# Swapping side chains in an antibody against FabG

A lone tryptophan, flanked by glutamines and arginines, ends a helix in this site on FabG, the 3-oxoacyl-[acyl-carrier-protein] reductase of Enterobacteriaceae. Our binder is an antibody Fv. All structures and binding effects here are computed, and none has been tested experimentally.

Target: MTQRIALVTGGSRGLGKNAALKLAAKGTDIILTYHSNRQAALEVVAEIEQKGVKAAALALNVADTSSFESFALEVETLLQQRWQRGTFDYLLNNAGIVSTSPLHRPAKRSLTS

Starting design: VH: EVKLLESGPGLVQPSQTLSLTCTVSGFSLTKYAVSWVRQPPGKGLEWIAAILIRGNTLYNSALKSRLSINRDTSKSQVFLKMNSLQTEDTAIYFCTRDTNNPKDSYWGPGTMVTVSS VL: DIQMTQSPPSLSASLGDKVTITCQASQDIQKFLAWYQQKPGKAPRQLIRYANKLSLGTPSRFSGSGSGRDFSFSISNVASEDIASYYCLQGFLLMTFGAGTKLEIK

Structure prediction before any mutation:
Amino acid sequence: MTQRIALVTGGSRGLGKNAALKLAAKGTDIILTYHSNRQAALEVVAEIEQKGVKAAALALNVADTSSFESFALEVETLLQQRWQRGTFDYLLNNAGIVSTSPLHRPAKRSLTS
Amino acid sequence: EVKLLESGPGLVQPSQTLSLTCTVSGFSLTKYAVSWVRQPPGKGLEWIAAILIRGNTLYNSALKSRLSINRDTSKSQVFLKMNSLQTEDTAIYFCTRDTNNPKDSYWGPGTMVTVSS
Amino acid sequence: DIQMTQSPPSLSASLGDKVTITCQASQDIQKFLAWYQQKPGKAPRQLIRYANKLSLGTPSRFSGSGSGRDFSFSISNVASEDIASYYCLQGFLLMTFGAGTKLEIK
Repeated sequence: MTQRIALVTGGSRGLGKNAALKLAAKGTDIILTYHSNRQAALEVVAEIEQKGVKAAALALNVADTSSFESFALEVETLLQQRWQRGTFDYLLNNAGIVSTSPLHRPAKRSLTS
Repeated sequence: EVKLLESGPGLVQPSQTLSLTCTVSGFSLTKYAVSWVRQPPGKGLEWIAAILIRGNTLYNSALKSRLSINRDTSKSQVFLKMNSLQTEDTAIYFCTRDTNNPKDSYWGPGTMVTVSS
Repeated sequence: DIQMTQSPPSLSASLGDKVTITCQASQDIQKFLAWYQQKPGKAPRQLIRYANKLSLGTPSRFSGSGSGRDFSFSISNVASEDIASYYCLQGFLLMTFGAGTKLEIK
């Protein structure tokens, strides 16, 4: 079976954190983003890993659209390095990344918070 | 059986362009990234560049202005070019399929490149 | 780019000793750190991945720990076959090797 991977924007607290934890509890691996609070993001990664799945955190400022192409390459690199894959399966766009973003689209569908 | 094999010129002059080829077998370049790593004689390892499974490229930023990595997936080849060679570029050059997965830690034997007048 | 500061550059041990090598990253790399062994004339061999996961075929006397910026690699019960150079590699955004540690056995 192919392992499911979700990208959760704004996943270090609030609704994004709760959604990431619920997906992890169902066996989904998580890439989450945070804006500035790296320590909070790393604590969420640790919680997710305690559920027996893989997780990682990337910095993303959704207000800085000029950084989105670089961020998409970071996601691709992380997928390659941690998962040996070119794509993720779900996008939970909790932080509101615009739909024309260069982020590579998931194989199945976007999820909302 | 997974194999990687480097080929290149051996001896080159300063200011010339290095062209290296990594020929792979036992896997598809659309399924695994390939990196180049070099090691000057008696010194440590230096990652240079990678080409990812979707064809995007990554470069060591200190070398990026002189580097180009490409591939031909139908011929199972990865190419590295380095412009403006200097004597400090003398090294063994390895290509590798090495990831966080222990079954993906495959390296070529390396090819020596000497940059000298 | 992320720099890796590896120490010590060399170390000498007796058989049966425990030795520890450290790497510090210039920025947070979470757990995206691996450790490699390189014997003279050979390509490197991955011993540890994801900071603390033993790669297939790695003896249990090798261990790794750390996250974020500070990482350690240890060999307990050093054996003669452990004569080699050791490197950390960060693989978070790009890849960067540490400068290496040469282990000698007395």

Numbering is sequential along each chain. Each trial modifies the incumbent, the best design so far.

## Trial 1: heavy-chain Ile53Arg

Problem: Does heavy-chain Ile53Arg improve predicted affinity over the incumbent?

Solution: No, it is about equal. In CDR-H2, isoleucine rests against target Gln80, Arg85 and Gly86. Arginine instead hydrogen-bonds to target Gln84, in a different pose. The polar bond may offset the lost packing, and the incumbent stays.

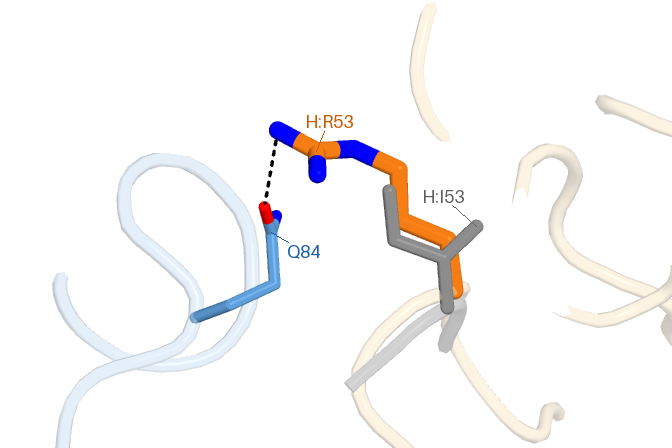
Heavy-chain Ile53Arg near target Gln84, overlaid on the new pose, with the old side chain gray, the new orange and target residues blue. These views use one predicted model apiece and draw its polar contacts as dashes; the description keeps to bonds found in a majority of the models.

## Trial 2: heavy-chain Thr57Asp, light-chain Gly91Leu and Leu93Phe

Problem: Would these swaps change predicted binding?

Solution: Yes, it becomes far weaker. Originally, heavy-chain Thr57 grazes target Leu73, while in CDR-L3 Gly91 grazes target Gln81 and Leu93 meets target Glu74. The variant has no reliable placement. Added charge or bulk could be responsible.

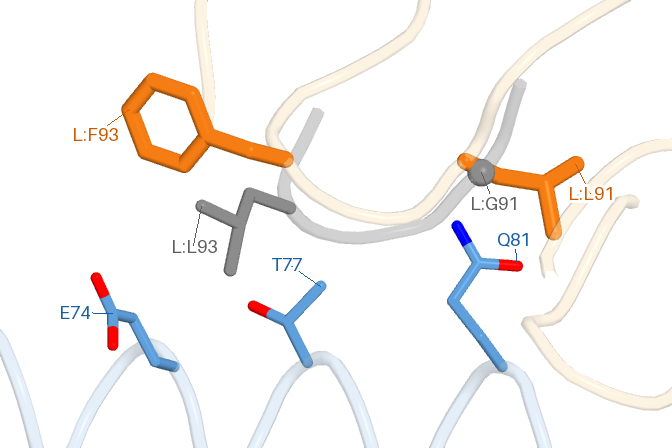
Light-chain Leu93Phe and Gly91Leu on the earlier pose, with target Glu74, Thr77 and Gln81.

## Trial 3: heavy-chain Leu52Thr, Arg54Leu and Leu58Gln

Problem: Is predicted binding increased, decreased or unchanged by these swaps?

Solution: Greatly decreased. In the incumbent's CDR-H2, Leu52 and Arg54 lie against target Glu76, Arg54 hydrogen-bonds to target Gly86's backbone, and Leu58 covers target Leu73. Losing hydrophobic surface and a hydrogen-bond donor together may explain why no convincing pose emerges.

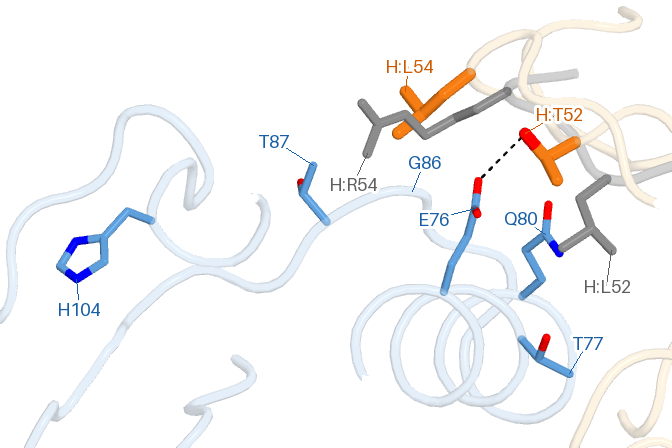
Heavy-chain Arg54Leu and Leu52Thr near target Glu76, Gln80 and Gly86.

## Trial 4: light-chain Gln30Val

Problem: Does light-chain Gln30Val reduce the predicted hold on the target?

Solution: Yes, sharply. This CDR-L1 glutamine leans on target Leu42 and hydrogen-bonds to the backbone of target Ala57, in a strand. Valine is shorter and has no amide, which probably explains the uncertain placement.

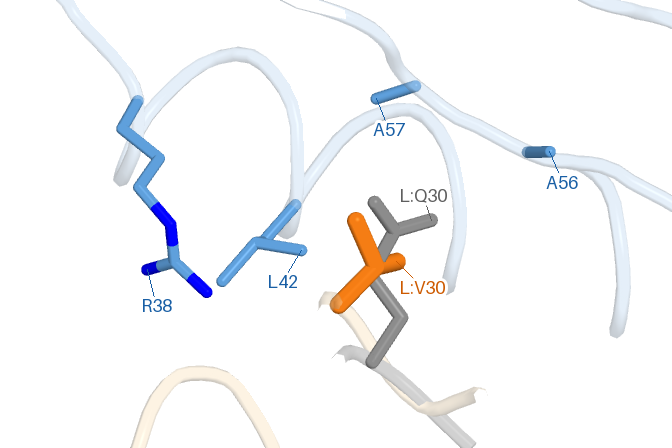
Light-chain Gln30Val near target Leu42 and Ala57.

## Trial 5: heavy-chain Leu52Asn and Asn100Tyr, light-chain Leu93Tyr

Problem: Are these swaps a predicted help, a hindrance or neither?

Solution: A large hindrance. They replace heavy-chain Leu52 against target Glu76, light-chain Leu93 against target Glu74, and CDR-H3's Asn100, which hydrogen-bonds to target Gln81's backbone. With no dependable pose, we cannot separate the added polarity from the bulky rings.

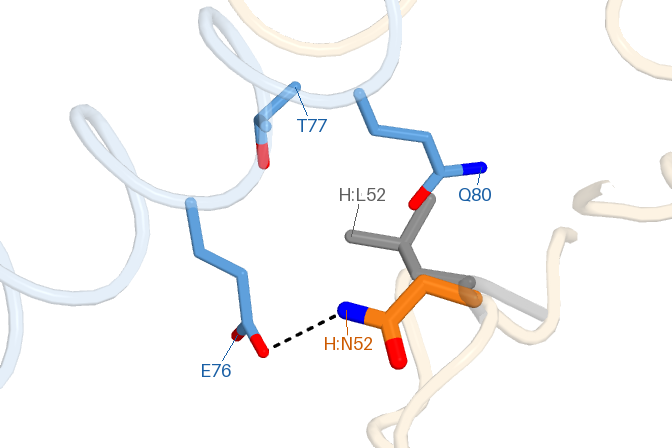
Heavy-chain Leu52Asn near target Glu76, Thr77 and Gln80.

## Trial 6: light-chain Phe32Gly

Problem: How does light-chain Phe32Gly affect predicted recognition?

Solution: Recognition suffers badly. The CDR-L1 ring nestles among target Ala56, Leu78 and Arg82, bridging strand and helix. Glycine presumably leaves that largely hydrophobic patch uncovered, and the binder finds no clear seat.

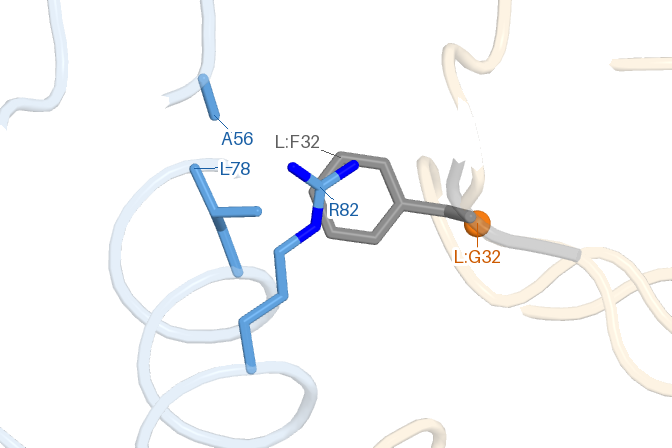
Light-chain Phe32Gly with target Ala56, Leu78 and Arg82.

## Trial 7: heavy-chain Thr57Ile, light-chain Tyr50Phe and Gly91Asp

Problem: Do these swaps improve predicted affinity?

Solution: No, it is far poorer, and the pose is uncertain. CDR-L2's Tyr50 lies along target Arg82 and hydrogen-bonds to target Glu49 and the backbone of target Ala55. Phenylalanine lacks its hydroxyl, but the other swaps, near target Leu73 and Gln81, could also matter.

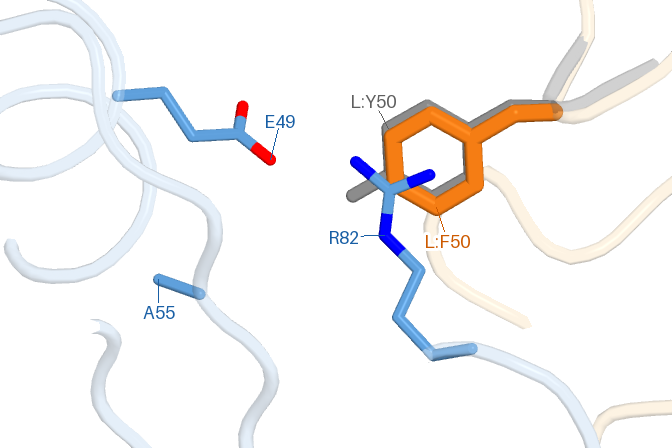
Light-chain Tyr50Phe on the earlier pose, with target Glu49, Ala55 and Arg82.

## Trial 8: heavy-chain Asn101Ala

Problem: Would heavy-chain Asn101Ala change predicted binding?

Solution: Yes, it becomes stronger. The CDR-H3 asparagine only brushes target Gln84, and alanine makes no persistent contact, so contacts don't explain the gain. Perhaps a smaller residue lets the loop settle. This variant becomes the incumbent.

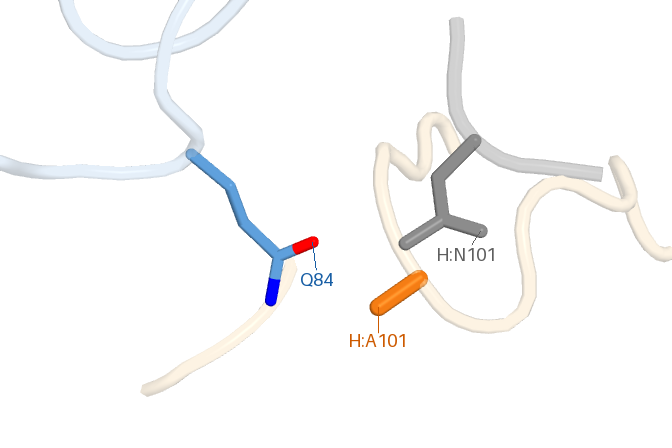
Heavy-chain Asn101Ala near target Gln84, overlaid on the new pose.

## Trial 9: heavy-chain Asn56Ser and Thr99Asn

Problem: Is predicted binding increased, decreased or unchanged by this pair?

Solution: Increased. In CDR-H2, serine keeps asparagine's hydrogen bond to target Glu76 while shedding its packing against target Leu73 and Glu76. In CDR-H3, Asn99 skims target Gln80, Gln81 and Gln84, where threonine had no lasting contact. Heavy-chain Leu52 loses touch with target Gln80. Either swap could supply the gain, and both carry forward.

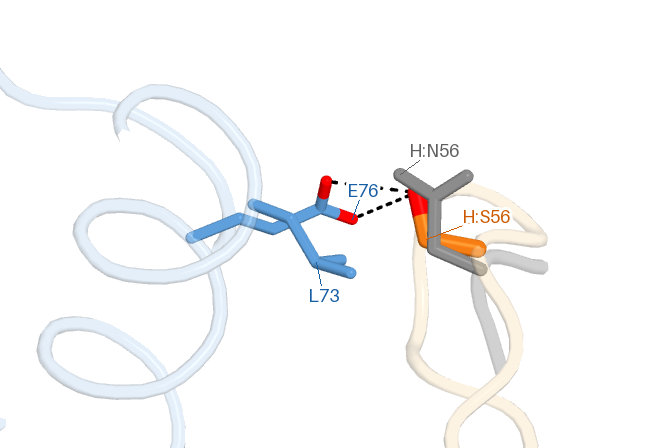
Heavy-chain Asn56Ser with target Leu73 and Glu76.

## Trial 10: light-chain Gln30Ala

Problem: Does light-chain Gln30Ala reduce the predicted hold?

Solution: Yes, severely, leaving no trustworthy pose. Like valine, alanine cannot reproduce glutamine's reach toward target Leu42 or its hydrogen bond to target Ala57. That suggests valine's branching was not the whole trouble.

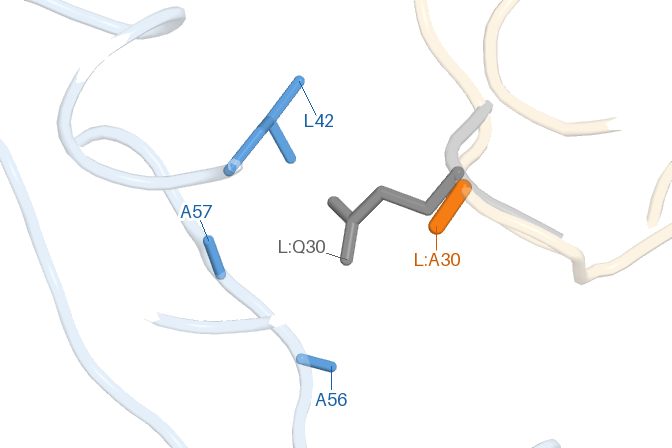
Light-chain Gln30Ala on the earlier pose, with target Leu42, Ala56 and Ala57.

## Trial 11: heavy-chain Ala101Pro, light-chain Gly91Ala and Met95Tyr

Problem: Are these swaps a predicted help, a hindrance or neither?

Solution: A major hindrance. In the current incumbent, heavy-chain Ala101 and light-chain Gly91 hydrogen-bond through their backbones to target Gln81. Both bonds vanish, plausibly in part because proline has no backbone NH. Light-chain Tyr95, like methionine, merely grazes that glutamine. The pose shifts, and new heavy-chain packing against target Gln80, Gln81 and Gln84 comes with losses nearby.

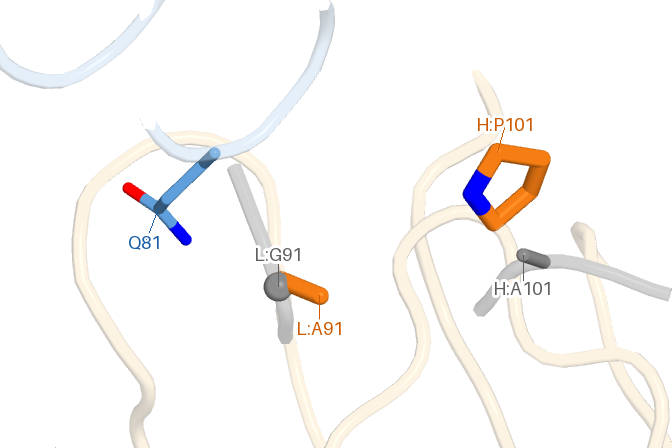
Heavy-chain Ala101Pro and light-chain Gly91Ala near target Gln81, overlaid on the new pose.

## Trial 12: heavy-chain Ser56Thr

Problem: How does heavy-chain Ser56Thr affect predicted recognition?

Solution: Recognition suffers greatly. Threonine keeps the hydrogen bond to target Glu76 and adds packing there, and light-chain Asp28 gains a salt bridge to target Arg38. However, light-chain Phe32 loses target Ala56 and Gln81, and light-chain Leu93 loses target Glu74. Branching near the backbone, absent in serine and asparagine, may nudge the whole binder.

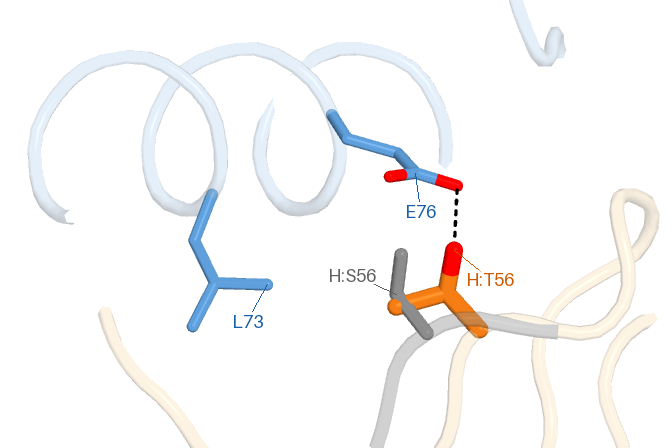
Heavy-chain Ser56Thr with target Leu73 and Glu76.

## Trial 13: heavy-chain Ala101Tyr

Problem: Does heavy-chain Ala101Tyr improve predicted affinity?

Solution: No, it is poorer. Tyrosine presses against target Trp83 and Gln84, and light-chain Asp28 pairs with target Arg38, but the backbone hydrogen bond to target Gln81 disappears. A close backbone approach seems worth more here than aromatic packing.

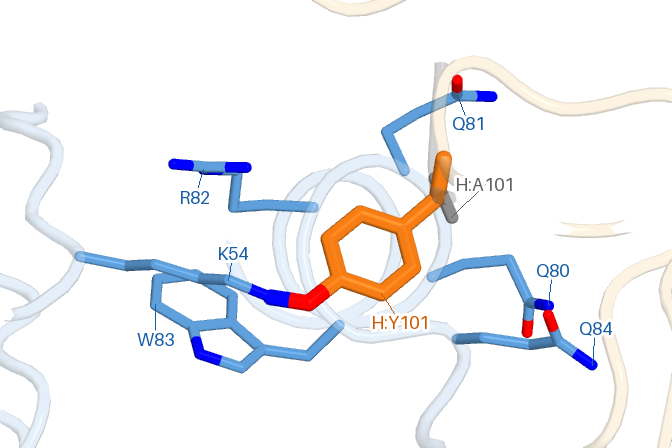
Heavy-chain Ala101Tyr near target Gln81, Trp83 and Gln84.

## Trial 14: heavy-chain Thr57Val and Pro102Asp, light-chain Gln30Trp

Problem: Would these swaps change predicted binding?

Solution: Yes, it becomes much weaker, with no settled pose. Heavy-chain Thr57 and Pro102 make little or no contact, though proline may shape CDR-H3. Losing light-chain Gln30's bond to target Ala57 is a likely contributor, given the earlier swaps there.

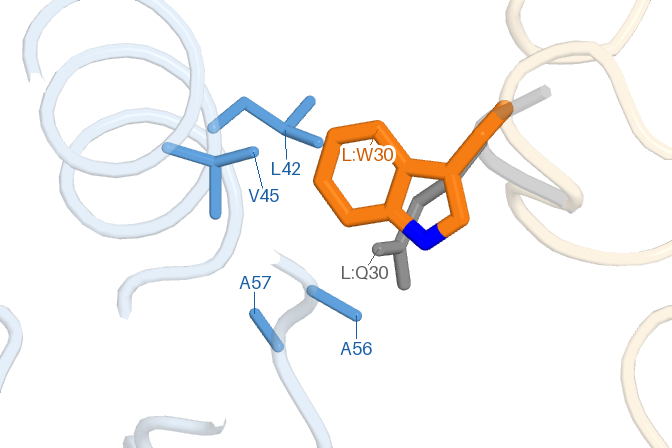
Light-chain Gln30Trp near target Leu42, Val45 and Ala57.

## Trial 15: heavy-chain Asn99Gln, light-chain Phe92Ile

Problem: Is predicted binding increased, decreased or unchanged by this pair?

Solution: Steeply decreased. CDR-L3's Phe92 covers target Leu58, whereas isoleucine only brushes target Thr77. Heavy-chain Gln99 drifts from the target glutamines, and light-chain Phe32 loses target Gln81. Heavy-chain Tyr32 gains a hydrogen bond to target Gln84 and heavy-chain Leu52 regains target Gln80, apparently too little compensation.

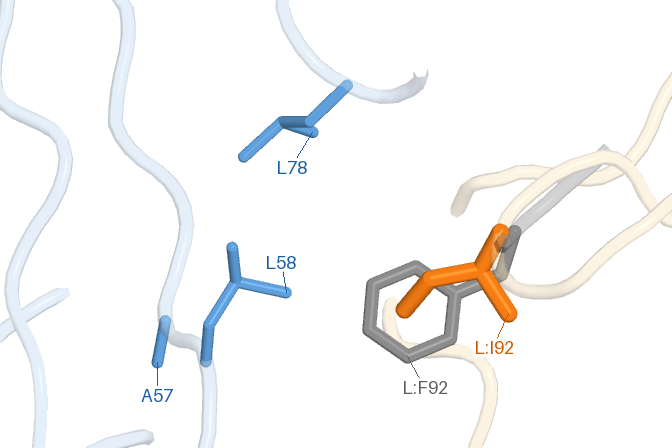
Light-chain Phe92Ile with target Ala57, Leu58 and Leu78.

## Trial 16: heavy-chain Ala33Met, Thr57Ser and Asn100Phe

Problem: Do these swaps reduce the predicted hold?

Solution: No, it becomes firmer. In CDR-H1, methionine offers a longer side chain against target Gln80. Heavy-chain Phe100 lies on target Gln81, which asparagine by now only skims. Heavy-chain Ser57 still grazes target Leu73, and light-chain Leu93 leaves target Glu74. Fuller coverage of the glutamines may explain the gain, though no swap is isolated. All three join the incumbent.

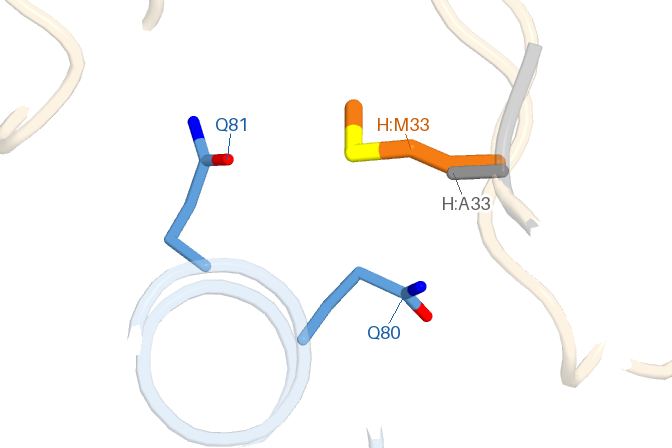
Heavy-chain Ala33Met with target Gln80 and Gln81.

## Trial 17: heavy-chain Tyr32Ala, Leu52Val and Phe100Tyr

Problem: Are these swaps a predicted help, a hindrance or neither?

Solution: A serious hindrance. Heavy-chain Tyr32 rests on target Gln84, Leu52 on target Glu76 and Gln80, and Phe100 on target Gln81. Shrinking two side chains and adding a hydroxyl to the third may disrupt this packing, and no credible pose remains.

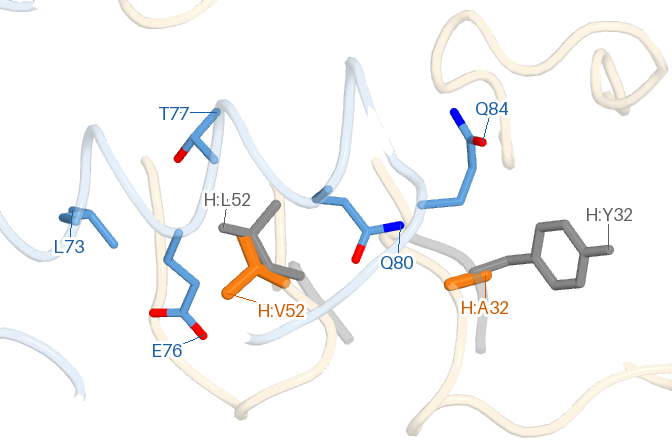
Heavy-chain Leu52Val and Tyr32Ala near target Glu76, Gln80 and Gln84.

## What this target wants

The best design comes from trial 16 and is predicted to bind far better than the start, with a confidently modelled interface. It carries heavy-chain Ala33Met, Asn56Ser, Thr57Ser, Thr99Asn, Asn100Phe and Asn101Ala.

Final design: VH: EVKLLESGPGLVQPSQTLSLTCTVSGFSLTKYMVSWVRQPPGKGLEWIAAILIRGSSLYNSALKSRLSINRDTSKSQVFLKMNSLQTEDTAIYFCTRDNFAPKDSYWGPGTMVTVSS VL: DIQMTQSPPSLSASLGDKVTITCQASQDIQKFLAWYQQKPGKAPRQLIRYANKLSLGTPSRFSGSGSGRDFSFSISNVASEDIASYYCLQGFLLMTFGAGTKLEIK

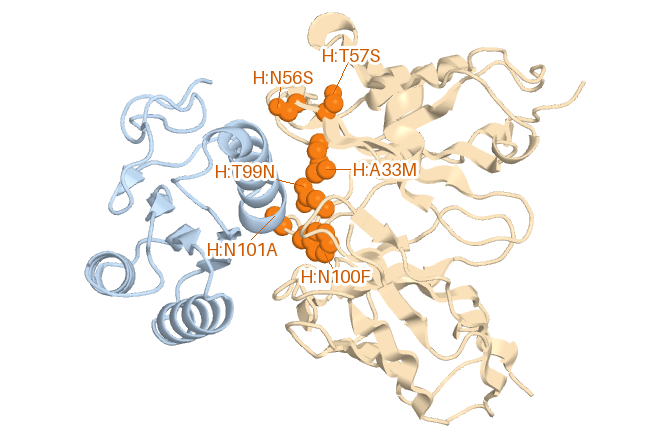
The final complex, with the target pale blue, the binder pale orange and changed side chains as orange spheres.

On the light chain, the predictions favor Gln30, whose amide reaches target Ala57's backbone, and the ring of Phe32 over target Ala56, Leu78 and Arg82. Evidence from combined swaps also supports keeping Phe92 on target Leu58, Tyr50 on target Arg82 and a compact Gly91 beside target Gln81.

On the heavy chain, they favor a small Ala101 whose backbone meets target Gln81 and an unbranched Ser56 bonding to target Glu76. Less directly, they support Tyr32, Met33, Leu52 and Phe100 covering target Glu76, Gln80, Gln81 and Gln84, with Asn99 hydrogen-bonding to the last.

They disfavor shortening light-chain Gln30, removing light-chain Phe32's ring, branching at heavy-chain 56, and placing tyrosine at heavy-chain 101, even though it reaches the target's tryptophan.